Designing a minibinder against a LytTR-type domain

The surface the binder covers is a stretch of beta strands and adjoining loops on an HTH LytTR-type domain-containing protein from Bacteroidales. It offers nonpolar side chains, exposed backbone groups and charges of both signs. The binder is a helical protein of 76 residues that lays its first and third helices against it. All structures and outcomes here are computed, and none comes from a binding measurement.

Target: MSDFLIISTSTDLVRIAQDRIIYISSDGNYSTLILADGEARLVTYQLGQIEKLIAEQLGNSSGKAFIRIGKQLIINRKYIYYINLPKQQLILSDNSSNKYTVSPSREALKQLKELVESERE

Starting design: QSAREKAREYRKIARHLIRRRERRFYRRAKRQGKAKLRKFLRAAREFLKALVAFEKNLTQETYRRLQRAFHRYLAQ

Predicted structure:
Amino acid sequence: MSDFLIISTSTDLVRIAQDRIIYISSDGNYSTLILADGEARLVTYQLGQIEKLIAEQLGNSSGKAFIRIGKQLIINRKYIYYINLPKQQLILSDNSSNKYTVSPSREALKQLKELVESERE
Amino acid sequence: QSAREKAREYRKIARHLIRRRERRFYRRAKRQGKAKLRKFLRAAREFLKALVAFEKNLTQETYRRLQRAFHRYLAQ
């Protein structure tokens, strides 16, 4: 069982503990991993490729730990802090209370809010 | 991970992301107005300025300023 995401290219290998990943942002061809304590790592993978690696390597069979939001974002559900639908604002917070703001569509945020509301904790 | 390695990583990010996001933002800004484009370009400029500052002086303060500027840029 692996707690690490491994992203390998022809030139390098990145090995990242799952709980260090706050969210992943894509510009289409490249993705940026936003990590705990505000660190960032650029990888030459498209977002869908990373989504597949997460499912294969981390046992995320339904995508419940990492949620794809639109074309540009994968978020770690664990770090959701604040959702505001009118503002299209999602704030994630790491264990050091750093805050990370992203702006997905209102529809995606509504679905995310409903998902969070249905959780026991 | 050393401060120099962090600086190299953010330089890689700047090199690969800013031009691609600018092109996409430029197309959307034609529909959404110049104000949103100005906000994006200002955030990109502030990210690059903070990156240069960190590259010139590898301290925790310049690193945190870089992190904040980068996250503001991504939020656009």
């Amino acid at each position: 069982m692996s707690d690490f995401l491994i992203i390998s290219t022809s030139t390098d290998l990145v090995r990242i503990a799952q709980d260090r990943i706050i969210y992943i942002s894509s510009d289409g061809n490249y993705s940026t991993l936003i990590l705990a304590d505000g660190e960032a790592r650029l990888v030459t993978y498209q977002l869908g490729q990373i989504e597949k690696l997460i499912a294969e390597q981390l046992g995320n069979s339904s995508g419940k730990a990492f949620i794809r939001i639109g074309k540009q974002l994968i978020i770690n559900r664990k770090y959701i802090y604040y959702i505001n639908l009118p503002k299209q604002q999602l704030i994630l917070s790491d264990n050091s209370s750093n805050k990370y703001t992203v702006s997905p569509s209102r529809e995606a945020l509504k679905q995310l809010k409903e998902l969070v509301e249905s959780e026991r904790e | 991970q050393s401060a120099r390695e962090k600086a190299r990583e953010y330089r890689k990010i700047a090199r690969h992301l800013i031009r691609r996001r600018e092109r996409r933002f430029y197309r959307r800004a034609k529909r959404q107005g110049k104000a949103k484009l100005r906000k994006f370009l200002r955030a990109a400029r502030e990210f690059l300025k903070a990156l240069v500052a960190f590259e010139k002086n590898l301290t925790q303060e310049t690193y945190r300023r870089l992190q904040r500027a980068f996250h503001r840029y991504l939020a656009q």

Each variant is built on the working design, the best one so far, and compared with it. Substitutions are always in the binder.

We begin with Y10E. Y10, in helix 1, packs against target A40 and hydrogen-bonds to the backbone of target G38. Given Y10E, the variant is expected to fall far short of the working design in binding. No reliable complex emerges. Glutamate lacks the ring and brings a negative charge near target E39, a plausible source of trouble.

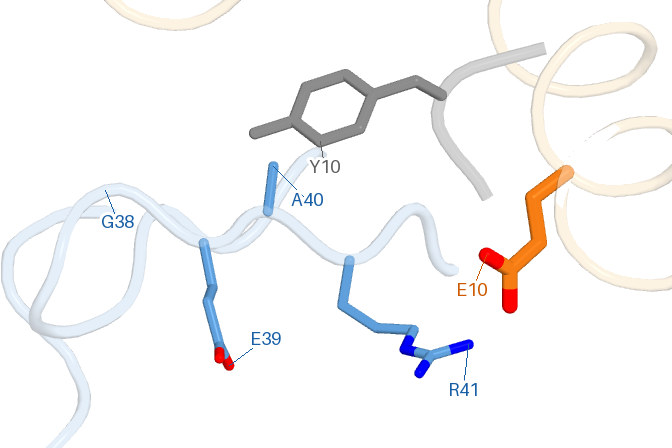
Y10E overlaid on the earlier pose near target G38, E39 and A40, with the old side chain gray, the new one orange and target residues blue. In every panel, a dashed line is a polar contact in that particular model; the description keeps to bonds found in a majority of the models.

Next comes K6H/F70E. K6, in helix 1, grazes target E39, while F70, in helix 3, rests on target T32, I34 and A40. Here the pair sharply lowers predicted binding. The binder finds no dependable placement. Burying a carboxylate on a largely nonpolar patch is the likelier cause, though the two effects cannot be separated.

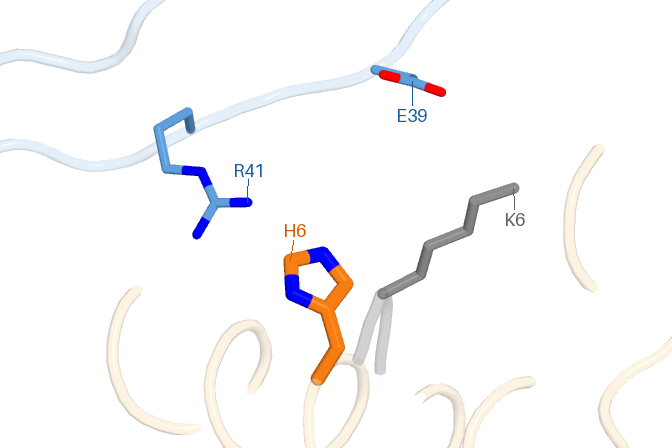
K6H overlaid on the earlier pose near target E39 and R41.

E9D/H16F/F70Y alters that same phenylalanine and two helix 1 residues. E9 packs and forms a salt bridge with target R41 and hydrogen-bonds to the backbone of target L42; H16 lies against target Y30 and L42. The combination is a large predicted loss for binding. Its pose is uncertain, and a shorter acid, a lost polar ring or an added hydroxyl could each contribute.

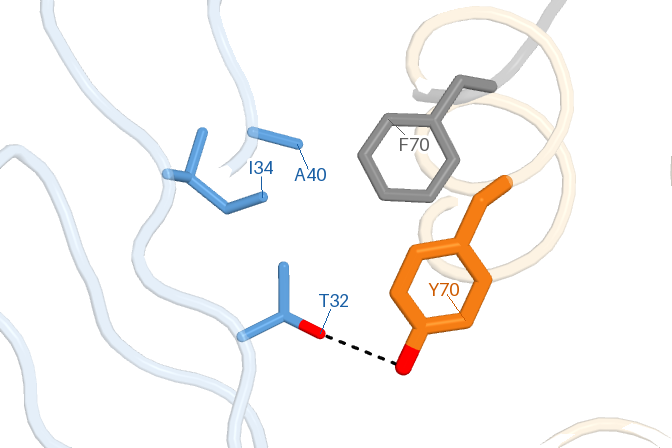
F70Y beside target T32, I34 and A40.

A3L/F25H/Y63N involves two helix 1 residues without steady target contacts, plus Y63 of helix 3, which brushes target G38 and E39. Think of it as roughly neutral for predicted binding. None of the new residues holds a contact, and the salt bridge to target D27 passes from binder R20 to R21. These peripheral positions seem tolerant, but the starting design stays.

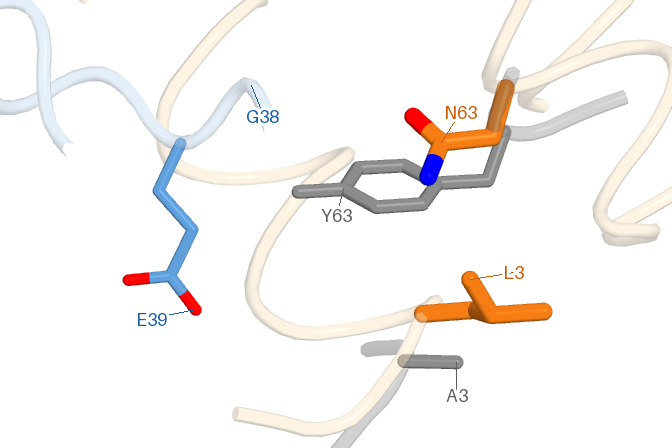
Y63N and A3L, with target G38 and E39.

In A44T/Y73F, neither A44 in helix 2 nor Y73 in helix 3 has a lasting contact with the target. The variant is predicted to gain a great deal of affinity, and it becomes the working design. The new side chains also stay off the target. Elsewhere, binder R21 and R24 replace R20 in salt bridges to target D27, L74 meets target Y23, and K12 is no longer close to the like charge of target R41. Altered packing within the binder may seat its helices better, but the previous variant shares some of these shifts, so contacts alone do not explain the gain.

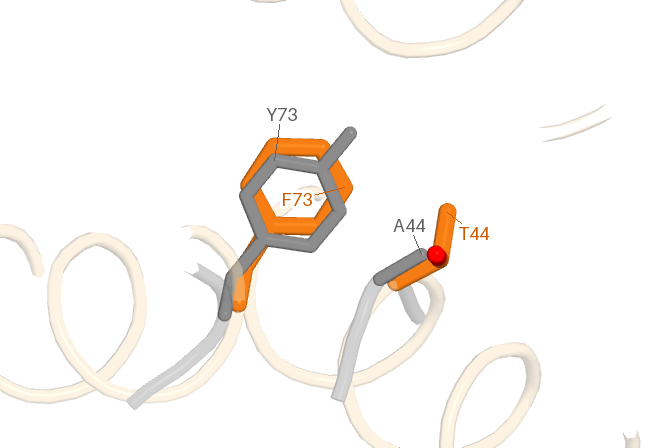
A44T and Y73F, with no target residue near enough to draw.

Y10E/H71Y revisits the tyrosine beside target G38 and A40 and also replaces H71 of helix 3, which packs on target I34 and Y100. Under this pair, predicted binding is much worse. No credible pose results. Y10E was damaging alone, so we learn little about tyrosine at 71.

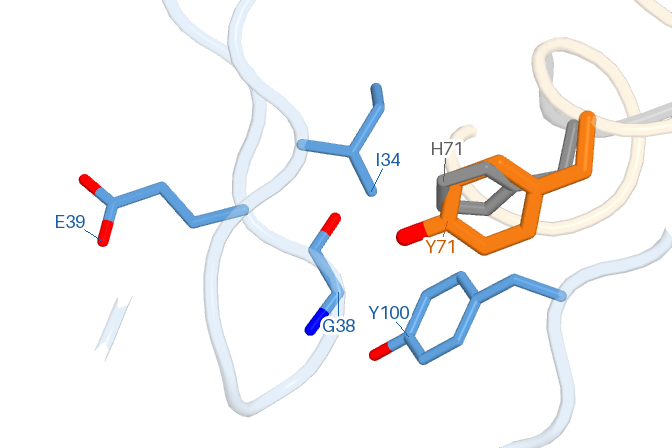
H71Y overlaid on the earlier pose near target I34, G38 and Y100.

Now take E9L/Y10F/A75T. E9 and Y10 hold the target strand from G38 to L42, and A75, in helix 3, just reaches target T101. Given these substitutions, the variant is expected to bind far less well than the working design. Its placement is unresolved. Neither leucine nor phenylalanine can hydrogen-bond through its side chain, which may leave the target's backbone without partners.

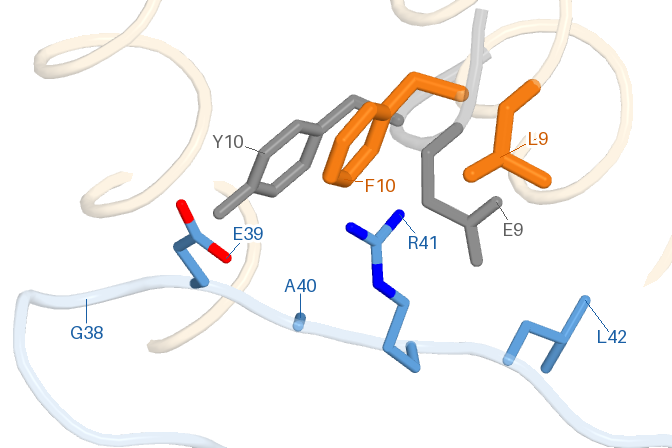
E9L and Y10F along target residues G38 to L42.

E9D alone shortens the acid that engages target R41 and the L42 backbone by one carbon. Here the substitution greatly lowers predicted binding. D9 keeps the salt bridge but loses the packing and the backbone hydrogen bond. Binder Y10 lets go of target G38 and A40, and I13 of A40, although Y63 gains a hydrogen bond to target E39. Keeping the charge is apparently not enough; the fit against the strand probably matters more.

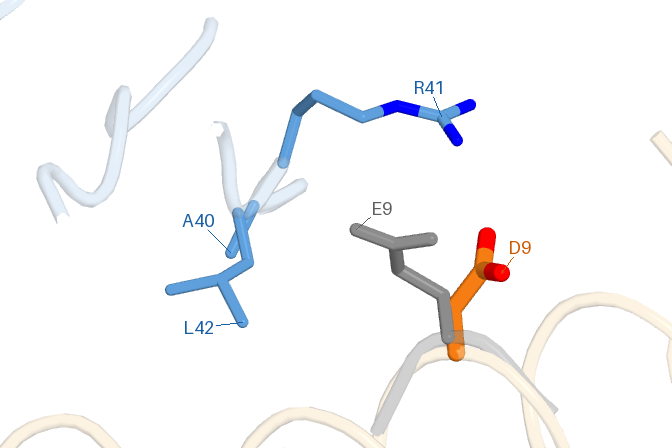
E9D beside target A40, R41 and L42.

E9K/I13L/R24I changes three helix 1 residues: the partner of target R41, an isoleucine lying on target A40 and L42, and an arginine paired with target D27. The set is a heavy loss for predicted binding. No trustworthy complex forms. Lysine would face a like charge, leucine reshapes a nonpolar contact, and isoleucine cannot form a salt bridge, so the blame may be shared.

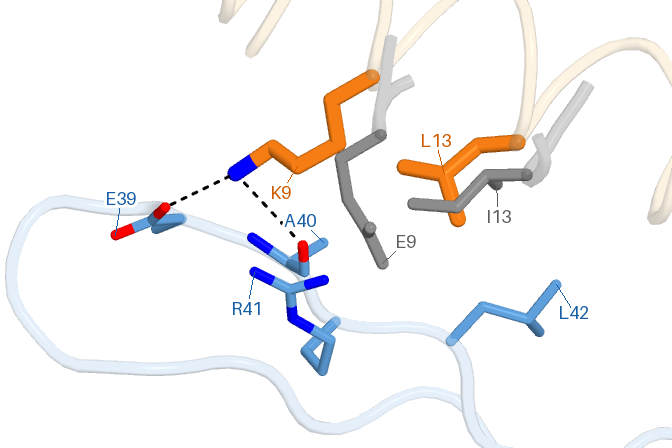
E9K and I13L near target E39, A40, R41 and L42.

K12Q replaces a helix 1 lysine that packs against target L42. Think of it as a major downgrade to predicted binding. Q12 only skims L42, while binder H71 picks up a contact with target G38. Lysine's long hydrocarbon stem probably covers the leucine better than glutamine does, though this small contact change hardly accounts for so large an effect.

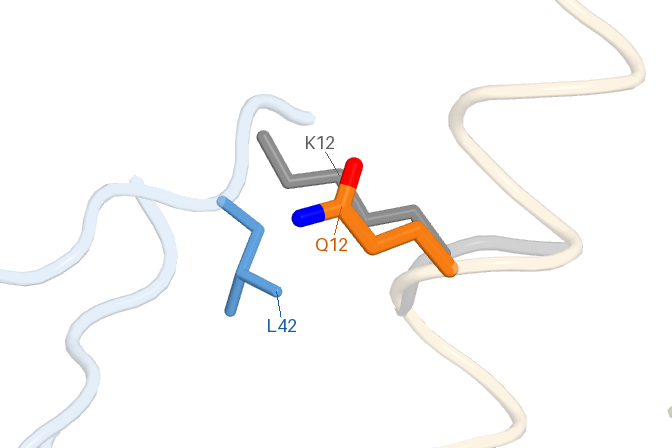
K12Q beside target L42.

K12R/R21L/F70Y touches three sites: K12 on target L42, R21 of helix 1 in its salt bridge to target D27, and F70 on target T32, I34 and A40. The variant is predicted to lose much of its affinity. It has no well-defined pose. The missing salt bridge and a hydroxyl crowding the nonpolar patch are both candidates, and the effect of arginine at 12 remains unknown.

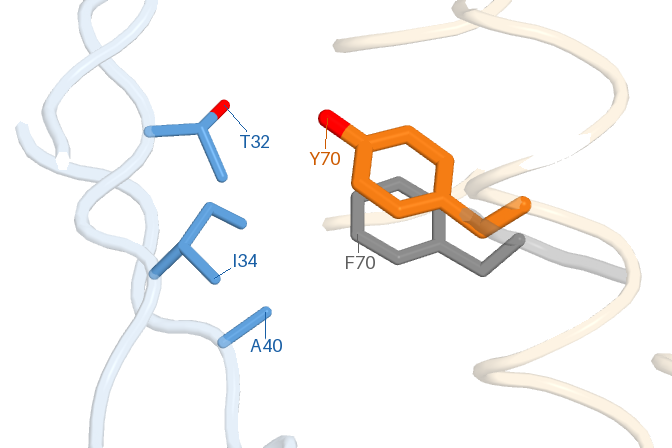
F70Y overlaid on the earlier pose near target T32, I34 and A40.

Y10L/H16F puts nonpolar side chains where Y10 meets target G38 and A40 and where H16 meets target Y30 and L42. Under these substitutions, modelled binding is far worse. The binder cannot be placed reliably. Both remove hydrogen-bonding groups, which suggests that added hydrophobicity alone does not suit this partly polar surface.

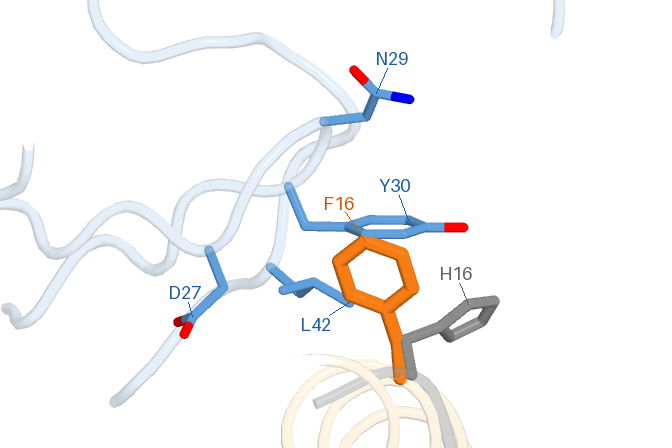
H16F overlaid on the earlier pose near target D27, N29, Y30 and L42.

L74M changes a helix 3 leucine that sits on target Y23, S25 and I34. Given L74M, the variant is expected to surpass the working design in binding, and it takes its place. M74 touches those residues and target T101 only lightly. However, binder R21 gains a hydrogen bond to target S25, H71 packs on target G38, and A75 on T101. Flexible, unbranched methionine may let its neighbors settle closer.

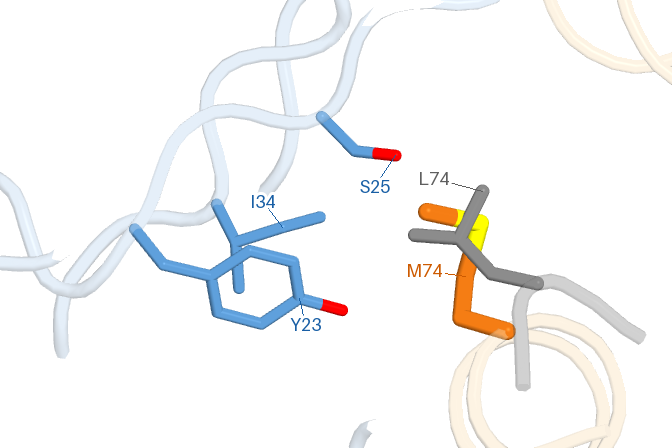
L74M among target Y23, S25 and I34.

E9N/Y10S/K12Y reworks the part of helix 1 where E9 binds target R41 and L42, Y10 meets G38 and A40, and K12 leans on L42. Here the trio raises predicted binding, and all three are carried forward. N9 hydrogen-bonds to the backbone of target A40, S10 has no steady contact, and Y12 packs on L42. In helix 3, Y63 and Q67 gain hydrogen bonds to target E39. Thus neither the R41 salt bridge nor the ring at 10 is indispensable. A new backbone bond, aromatic cover for L42 and the grip on E39 may together compensate, but no single substitution can be credited.

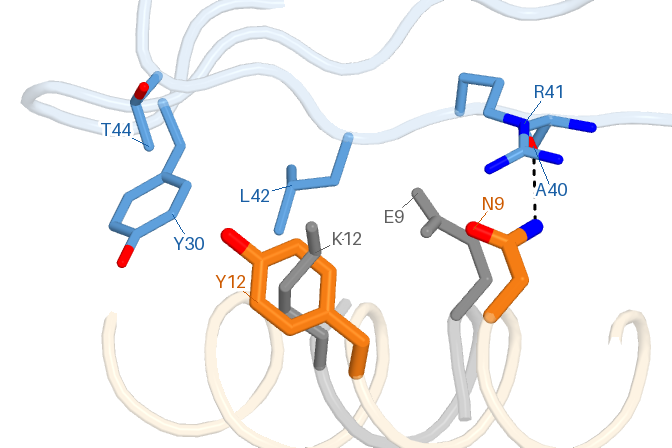
E9N and K12Y near target Y30, A40, R41 and L42.

H71V replaces a histidine that now packs on target I34, G38 and Y100 and hydrogen-bonds to the G38 backbone. It is a severe predicted loss for binding. No convincing pose remains. Valine is shorter, cannot make that bond and is less comfortable in a helix, any of which could loosen helix 3.

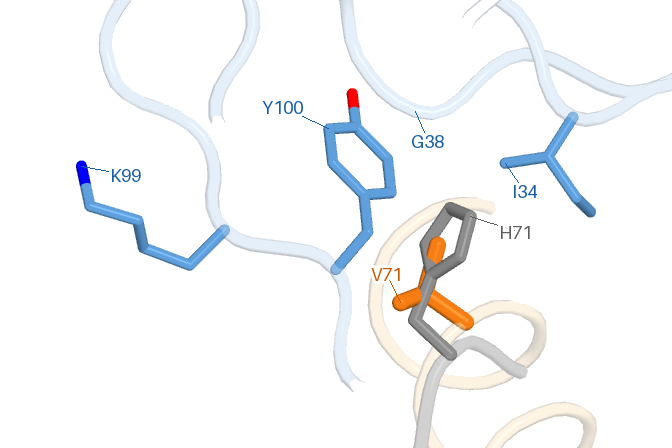
H71V near target I34, G38 and Y100.

R20Q/R21L/R28F removes three helix 1 arginines. R20 packs on target D27 and Y30, R21 forms a salt bridge with D27 and a hydrogen bond to target S25, and R28 grazes target Q72. Think of this as a steep downgrade to predicted binding. The arrangement of the complex is uncertain. Stripping positive charge from around D27 is a likely reason, although no arginine is tested alone.

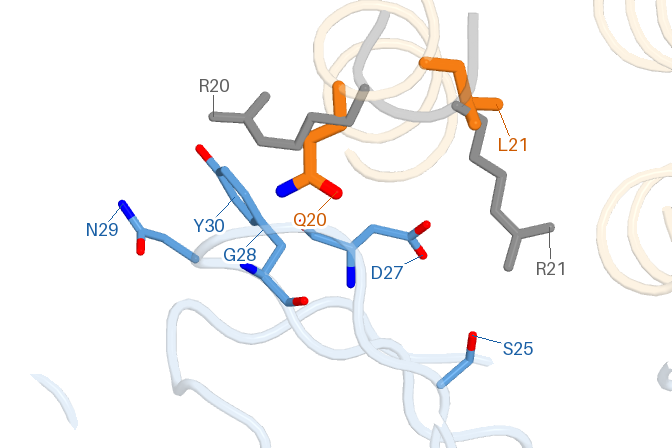
R20Q and R21L overlaid on the earlier pose near target S25, D27 and Y30.

The best design overall carries E9N/Y10S/K12Y/A44T/Y73F/L74M. It is predicted to bind far better than the starting design, with a confidently modelled interface.

Final design: QSAREKARNSRYIARHLIRRRERRFYRRAKRQGKAKLRKFLRATREFLKALVAFEKNLTQETYRRLQRAFHRFMAQ

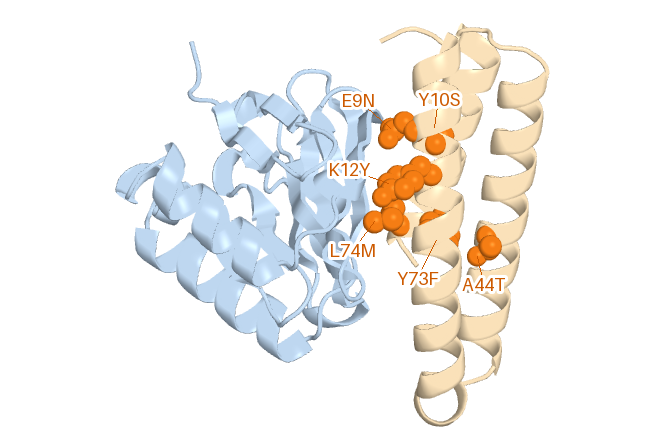
The final complex, with the target pale blue, the binder pale orange and side chains that differ from the start as orange spheres.

The predictions favor nonpolar cover for the middle of this surface: binder F70 on target I34 and A40, I13 on A40, flexible M74 on T32, and a side chain with ample hydrocarbon, such as Y12, on L42. Around these they favor hydrogen-bonding residues, with N9 reaching the target's A40 backbone, H71 and Q67 its G38 backbone, Y63 and Q67 its E39, and H16 its Y30. Target D27 is best served by the binder's cluster of R20, R21 and R24. The T44/F73 pair is worth keeping even though it lies off the interface.

The predictions argue against an acid at binder position 10, aspartate at 9, glutamine at 12 and valine at 71. More tentatively, since these changes come only in combinations, they disfavor polar groups at 70, phenylalanine at 16 and removal of the arginines facing target D27. Positions 9, 10 and 12 are best considered together, as their one predicted improvement comes from changing all three.